# Editing an antibody against a ComEA family protein

Our target is a ComEA family DNA-binding protein from Evtepia gabavorous.

Target sequence: MTKNPTAQTSQPVEEPEAPGMLEGEVLDLNTATLSDLMRLPGIGEKKGSAILAWRQEKGGFSAVEELLEVKGIGEATLERLRPYVTVGVPAVEKGGDHGTDSGG

Starting antibody Fv, numbered sequentially along each chain: VH: EVQLEESGPELVKPGASVKISCKASGYTFTQHAINWLRQKPGQGLEWIGWVRTRNTRYNEKFKDKATLTADTSSSIVYMHLSSLTSDDNAVYFCTRYNGKGQFDYWGEGTLLTVSS VL: DILMTQTPLSLPVSLGDQASISCRSSQSLQLSTGINLLEWYLQKPGQSPTLLIYKASDLESGVPDRFSGSGSGTDFTLKISRVEAEDLGVYYCFQFLYNPPTFGAGTKLEVK

The two are predicted to dock like this:
Amino acid sequence: MTKNPTAQTSQPVEEPEAPGMLEGEVLDLNTATLSDLMRLPGIGEKKGSAILAWRQEKGGFSAVEELLEVKGIGEATLERLRPYVTVGVPAVEKGGDHGTDSGG
Amino acid sequence: EVQLEESGPELVKPGASVKISCKASGYTFTQHAINWLRQKPGQGLEWIGWVRTRNTRYNEKFKDKATLTADTSSSIVYMHLSSLTSDDNAVYFCTRYNGKGQFDYWGEGTLLTVSS
Amino acid sequence: DILMTQTPLSLPVSLGDQASISCRSSQSLQLSTGINLLEWYLQKPGQSPTLLIYKASDLESGVPDRFSGSGSGTDFTLKISRVEAEDLGVYYCFQFLYNPPTFGAGTKLEVK
Repeated sequence: MTKNPTAQTSQPVEEPEAPGMLEGEVLDLNTATLSDLMRLPGIGEKKGSAILAWRQEKGGFSAVEELLEVKGIGEATLERLRPYVTVGVPAVEKGGDHGTDSGG
Repeated sequence: EVQLEESGPELVKPGASVKISCKASGYTFTQHAINWLRQKPGQGLEWIGWVRTRNTRYNEKFKDKATLTADTSSSIVYMHLSSLTSDDNAVYFCTRYNGKGQFDYWGEGTLLTVSS
Repeated sequence: DILMTQTPLSLPVSLGDQASISCRSSQSLQLSTGINLLEWYLQKPGQSPTLLIYKASDLESGVPDRFSGSGSGTDFTLKISRVEAEDLGVYYCFQFLYNPPTFGAGTKLEVK
């Protein structure tokens, strides 16, 4: 049952932190397209292009922190992006799939 | 040393479902997305989608046809194709994205034949 | 979806000829940095595709220098200076800049 409460429009709506992102969405920096990157907070065509150019030159991101090496991305921007980006999981992954096989 | 090993050919009846697999070896499985492509007889390549651990992306054209999953403990990607018709007759390739958005290693392809 | 239009769809040649294949995208594939994210793949008969060219003009390791790529924005060209038998097959241009990633319909290079 989904009920939307009455929209709270008596005050200006604060800017969403990630207006282009779906709930719970995390973008993989190494598979993201420009369209994907531009949905990140503070990332437009210019910064998105810079991320892709860096990825192309370096062969991919090994850590989210490497975004600091991208022109136009500083620590404040990185901290805004952290909840929404990943480079993948560690080489040895344990329990990443929480599902149990029901046929067990 | 990177290898992608696809499951063998499938012959199925219309209306059935099939699950095609792609076993990856020679690299850190979780660091690269595995993509699936379709190639109908005598036709070009169509991108179906990719999966990397629990992250997926689909071509809208295939969202009701294909489901991609990954088993990280075995390094196998699966593609489940449902409600098969002769329109699904094709070779299906798995391929790896590298960190530059390129398809650098490919499976040999899985022939799917849907016949009545 | 970004449409990738290849011409011609079939290119009959004699071995030793020069070949030229065109790819036009419905939107620019050029990043604001100037890099063009356009790739070319070759699928030889009975084989999986392989990468030939990335960034529109850069040859993948091991690709002979008789191959060249050029173009920018929406218009790209792959050329083979002297076609050899091992070059026969279907050539695809590919973009990954926008979702969904898309291929051209392919250009079949074959002996006439």

Every structure and binding outcome here is a prediction from computer-built interfaces, not a measurement.

## Light K55→F

We begin in CDR-L2, where light K55 rests against target Q56. Set against the starting design, our first template, the variant's predicted binding is far inferior. No reliable pose emerges. Perhaps a rigid ring suits this polar neighbor less than flexible lysine does.

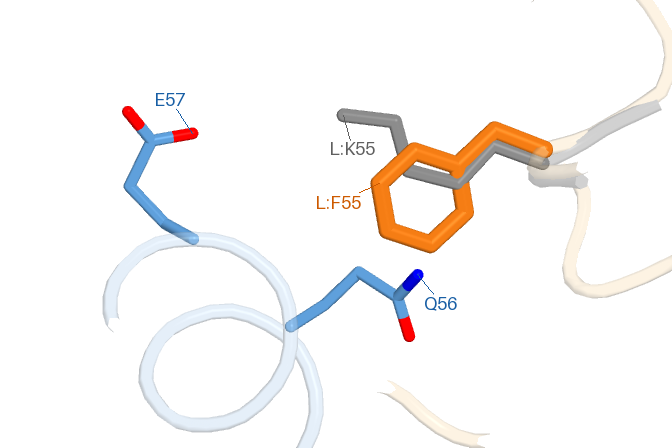
Light K55→F on the template's pose near target Q56 and E57, with the old side chain gray, the new orange and the target blue. In every panel, a dashed line is a polar contact in that particular model; the description keeps to bonds found in a majority of the models.

## Heavy T53→S and N55→T

In CDR-H2, heavy T53 grazes target V89 and heavy N55 grazes target V26. These edits are likely neutral for binding. Neither new residue holds a steady contact, suggesting that both are peripheral. Light F96 settles against target T33, but we keep the template.

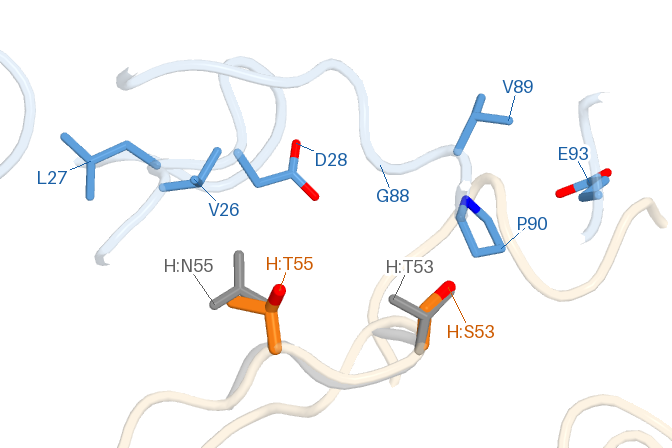
Heavy T53→S and N55→T near target V26 and V89.

## Light L31→V and F96→W

Light L31, in CDR-L1, lies across target S49, L52 and A53; light F96, in CDR-L3, brushes target T33, R55 and Q56. The predicted outcome is a large loss. The pose is uncertain: valine may fall short of the helix, or tryptophan may crowd its surroundings.

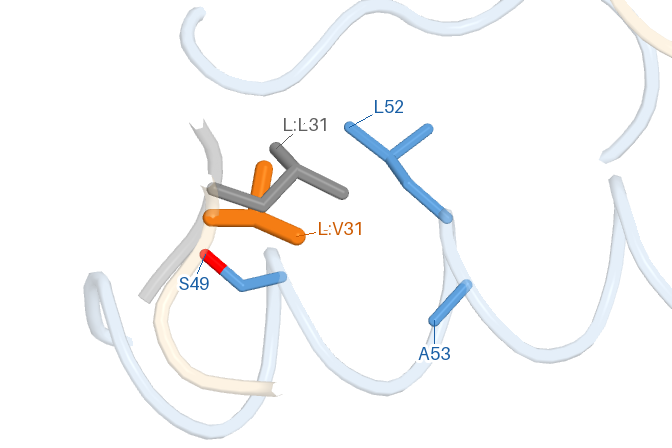
Light L31→V beside target S49, L52 and A53.

## Heavy K100→E and light S32→Y

Heavy K100, in CDR-H3, leans on target Q56 and G59, while light S32 hydrogen-bonds to target S49 through backbone and side chain. For complex formation, the computed consequence is a severe setback. With no dependable pose, we cannot separate the charge reversal from the added bulk.

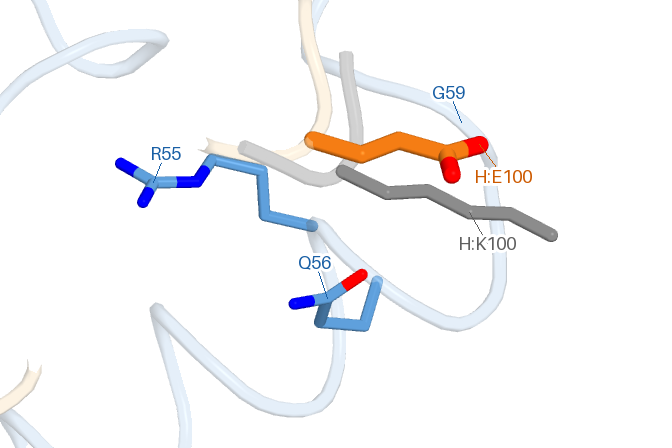
Heavy K100→E near target R55, Q56 and G59.

## Heavy T53→K and light S32→Q

Both residues grow: heavy T53, which skims target V89, and light S32, bonded to target S49. Adding these edits should make predicted binding much weaker. Again the pose is unresolved. Light position 32 may have little room, though lysine could also be responsible.

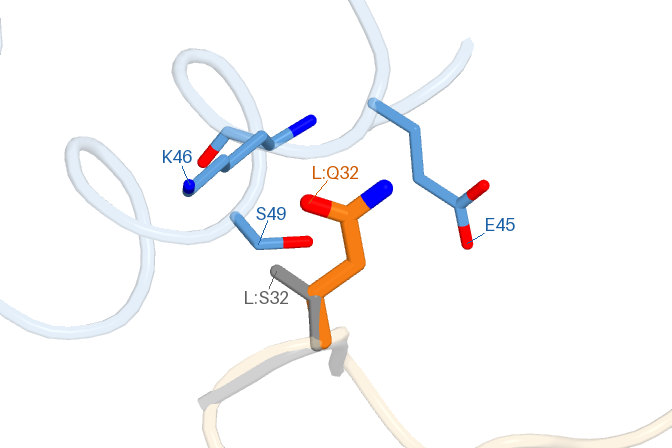
Light S32→Q on the template's pose near target E45, K46 and S49.

## Heavy G99→H and K100→H

Heavy G99 just reaches target N30, R55, G59 and G60, and heavy K100 contacts target Q56 and G59. Against the template, this variant's modelled binding is inferior. It finds no convincing pose; two rings may crowd the loop, or the loop may need glycine's flexibility.

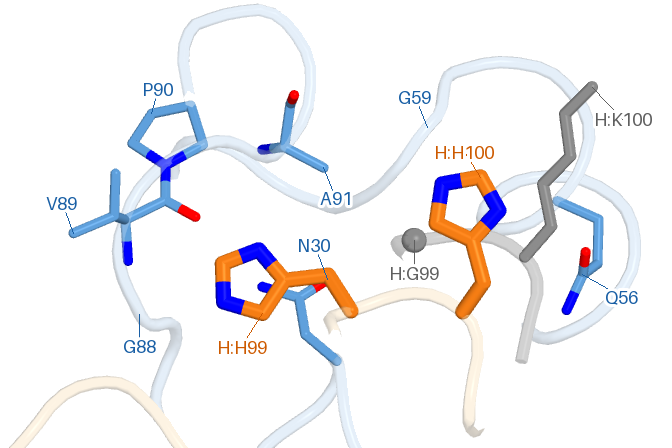
Heavy G99→H and K100→H near target N30, Q56 and G59.

## Heavy T30→R and light F96→Y

Heavy T30, in CDR-H1, touches target V89 and hydrogen-bonds to its backbone; light F96 skims target T33, R55 and Q56. The pair is likely very detrimental to binding. No trustworthy pose shows us whether the longer arginine or tyrosine's extra hydroxyl is the problem.

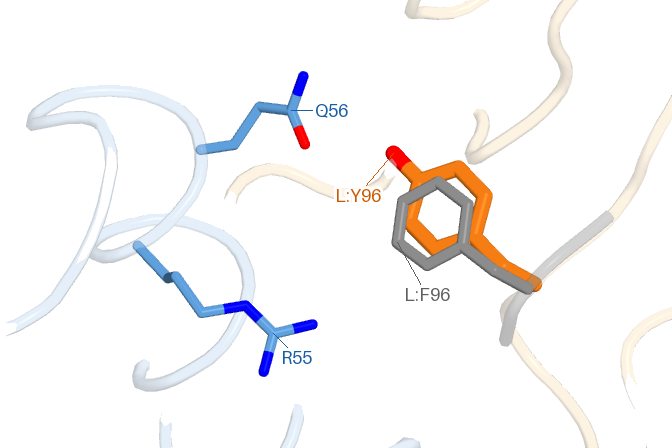
Light F96→Y on the template's pose near target R55 and Q56.

## Light L37→F and L97→E

Light L37 meets target L52, while light L97 sits against target L34 and shares a backbone hydrogen bond with it. The predicted outcome is a loss. The pose is unclear, but a bulkier ring or a charge beside leucine could disturb these nonpolar contacts.

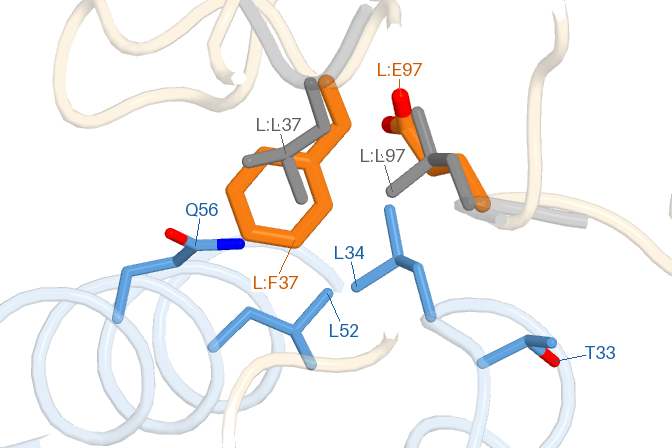
Light L37→F and L97→E near target L52 and L34.

## Heavy R52→K

Heavy R52, in CDR-H2, lies against target D28, forms a salt bridge with it and hydrogen-bonds to the backbone of target V87. The computed consequence for complex formation is a large gain, and this becomes our template. Lysine makes the same contacts, so they don't explain the difference. Its smaller charged tip may simply fit better.

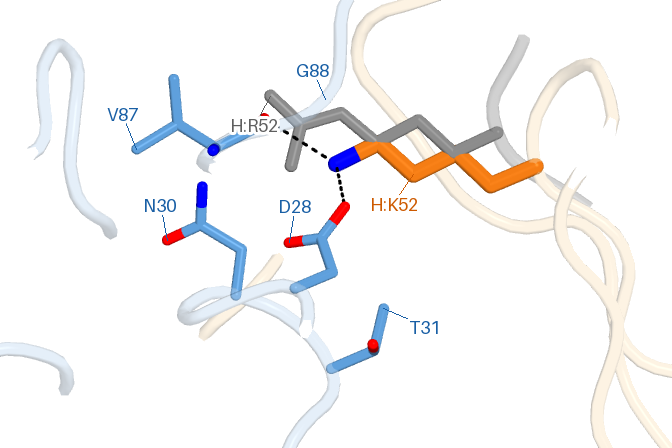
Heavy R52→K beside target D28 and V87.

## Heavy K100→S and light S32→T

Heavy K100 contacts target G59 and Q56, its backbone now bonding to the latter; light S32 still bonds to target S49. Adding these edits should make predicted binding tighter, so both carry forward. Heavy S100 hydrogen-bonds to the backbone of target R55 and stays against Q56. Light T32 packs against target E45 and S49, keeping the backbone bond. Either the new bond or threonine's methyl could account for the gain.

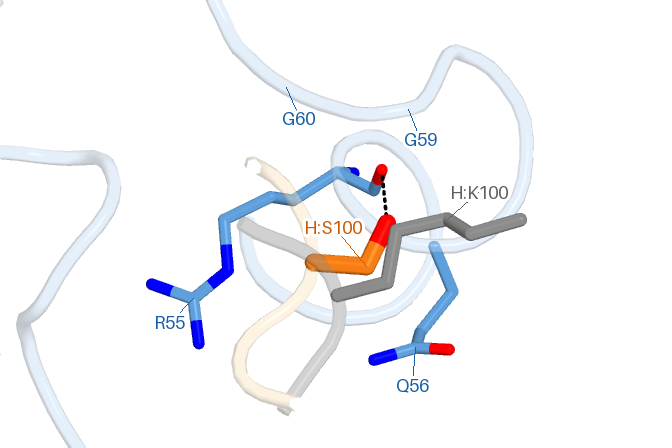
Heavy K100→S near target R55, Q56 and G59.

## Light T32→S and Y98→H

Light T32 sits against target E45 and S49, and light Y98, in CDR-L3, covers target L34. Set against the template, the variant's predicted binding is far inferior. The pose shifts: serine only grazes target K46 and S49, and histidine only grazes target T33 and S35. Losing nonpolar packing at either site is a plausible cause.

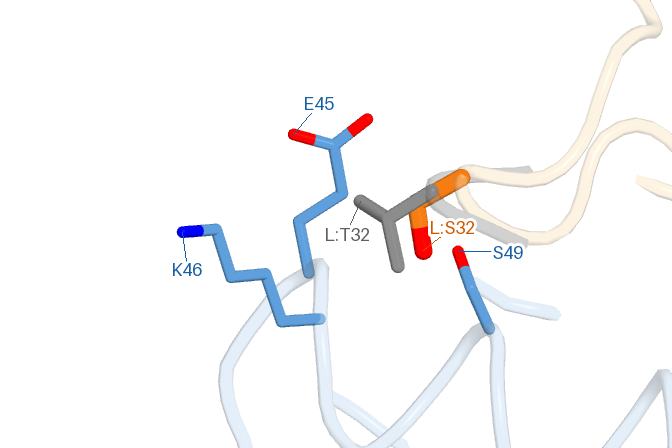
Light T32→S near target E45, K46 and S49.

## Heavy S100→E and light Y98→N

Heavy S100 bonds to the target R55 backbone and touches Q56; light Y98 covers target L34. These edits are likely highly detrimental to binding. Glutamate touches target G59 and bonds to Q56 through its backbone, while asparagine bonds to the target S35 backbone. Apparently these cannot replace the R55 bond and the ring against L34.

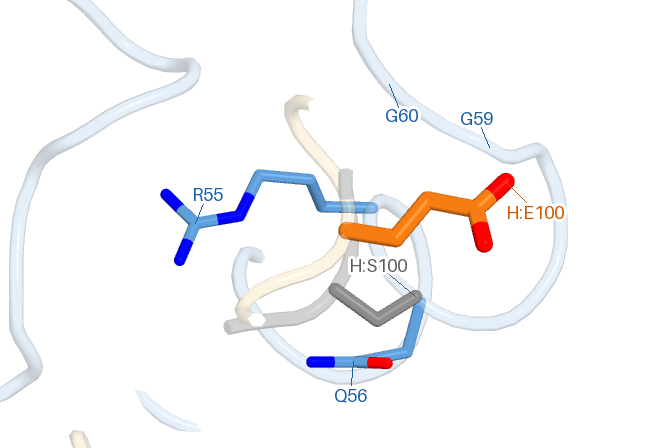
Heavy S100→E near target R55, Q56 and G59.

## Light L31→T

Light L31 spans target S49, L52 and A53, and this time it changes alone. The modelled outcome is a large loss. Threonine reaches only S49; light T32 also loses its packing against that serine, and light Y98 against target L34. Leucine's nonpolar reach seems to seat the surrounding interface, which would fit the earlier valine result too.

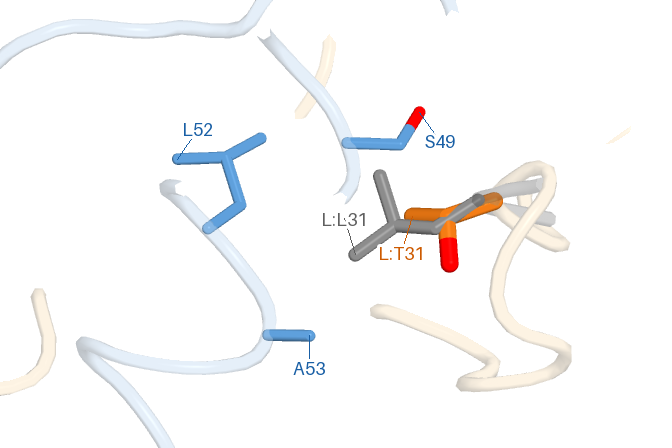
Light L31→T beside target S49, L52 and A53.

## Heavy Y97→M and light Y98→W

Heavy Y97, in CDR-H3, rests on target T31, and light Y98 on target L34. For complex formation, the predicted consequence is a gain, and both edits join the template. Each keeps its partner, and light N99 now packs against target S35. Tryptophan may cover leucine better, or methionine may mold to threonine; we cannot credit either alone.

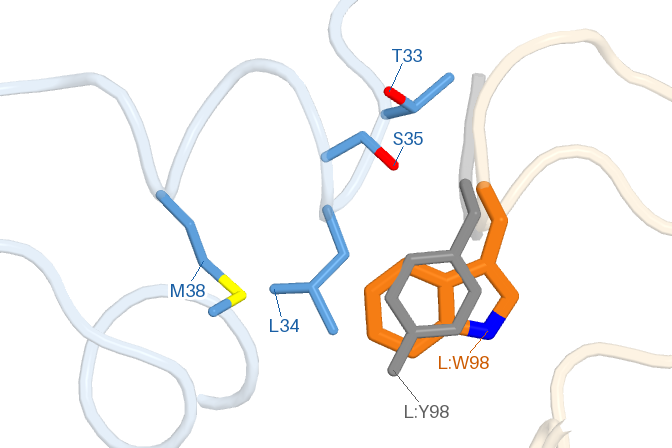
Light Y98→W near target T33, L34 and S35.

## Heavy K52→N and S100→H

Heavy K52 links target D28 and V87, while heavy S100 links target R55 and Q56. Adding these edits should make predicted binding much weaker. No firm pose appears. Asparagine cannot form the salt bridge, and histidine may be too large for serine's place.

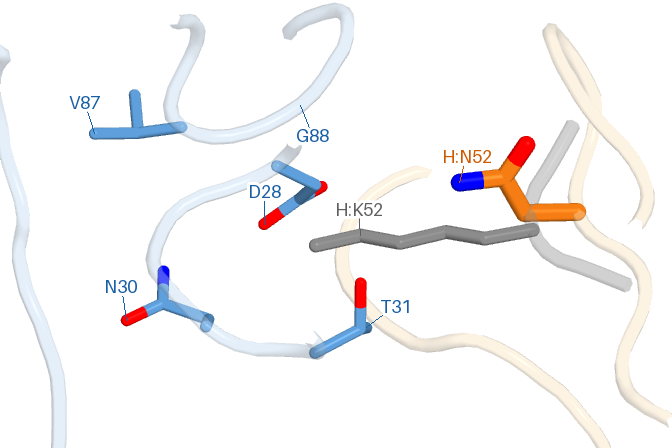
Heavy K52→N on the template's pose near target D28 and V87.

## Light L97→S

Light L97 packs against target L34, and its backbone bonds to those of target L34 and S35. Compared with the template, the variant's computed binding is indistinguishable, so leucine stays. Serine gives up the packing but keeps both bonds, suggesting that the backbone matters most here.

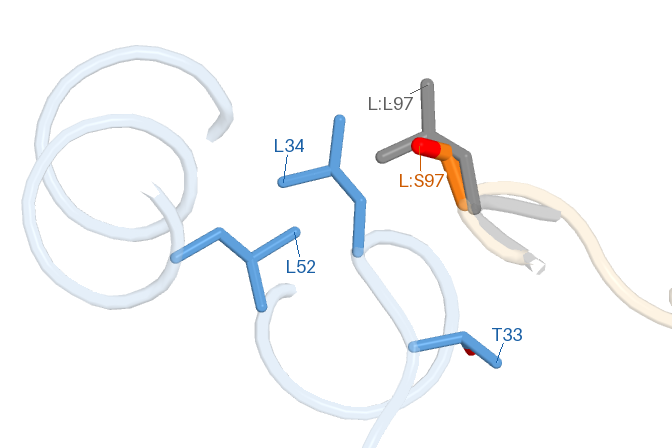
Light L97→S near target T33 and L34.

## Heavy K52→Y and light F96→Q

Heavy K52 holds target D28 and V87, and light F96 rests on target T33. This pair is likely detrimental to binding. The pose moves: tyrosine lies against target D28, T31 and G88 without lysine's salt bridge or hydrogen bond, and glutamine scarcely reaches T33. Either loss could matter.

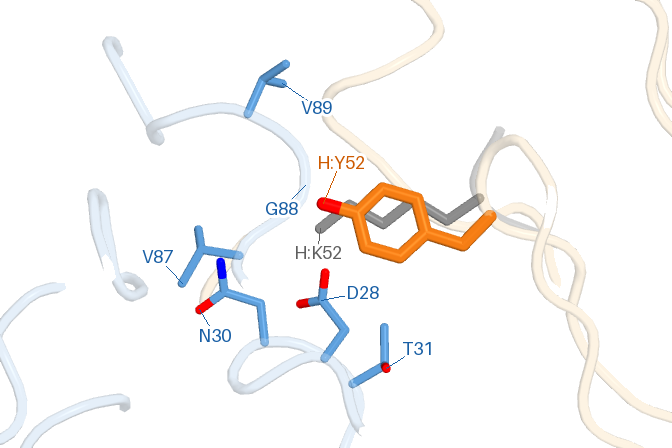
Heavy K52→Y near target D28, T31 and G88.

## What this target wants

The best design carries heavy R52→K, Y97→M and K100→S with light S32→T and Y98→W. It has a confidently modelled interface and is predicted to bind far better than the start.

Final sequence: VH: EVQLEESGPELVKPGASVKISCKASGYTFTQHAINWLRQKPGQGLEWIGWVKTRNTRYNEKFKDKATLTADTSSSIVYMHLSSLTSDDNAVYFCTRMNGSGQFDYWGEGTLLTVSS VL: DILMTQTPLSLPVSLGDQASISCRSSQSLQLTTGINLLEWYLQKPGQSPTLLIYKASDLESGVPDRFSGSGSGTDFTLKISRVEAEDLGVYYCFQFLWNPPTFGAGTKLEVK

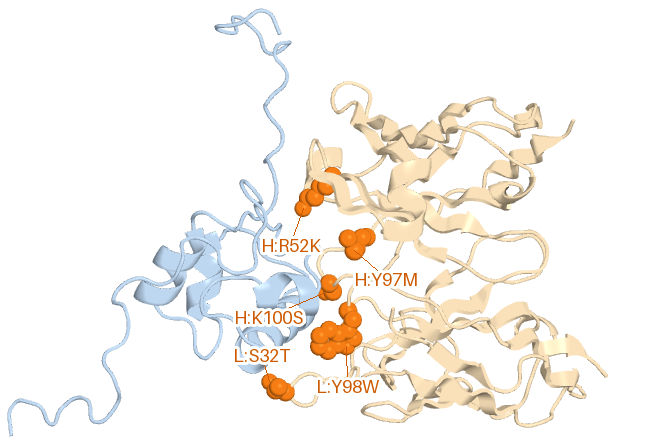
The final complex, with the target pale blue, the binder pale orange and side chains changed from the start as orange spheres.

The predictions most clearly favor lysine at heavy 52, facing target D28; leucine at light 31, across the S49–A53 stretch of the target helix; and lysine over phenylalanine at light 55, beside target Q56.

On evidence from paired edits, they favor small hydroxyl side chains at heavy 100 and light 32, a large aromatic at light 98 over target L34, and methionine at heavy 97 against target T31. Light 97 appears to work through its backbone.

Untested but present in the final interface are heavy W50 against target T31, heavy R57 forming salt bridges with target E25 and D36, and light N99 bonding to target T33, S35 and D36.

Above all, the predictions argue against shortening light 31. More tentatively, they disfavor removing the charge at heavy 52, putting glutamate or histidine at heavy 100, enlarging light 32 beyond threonine, replacing light F96, or making light 98 smaller and more polar.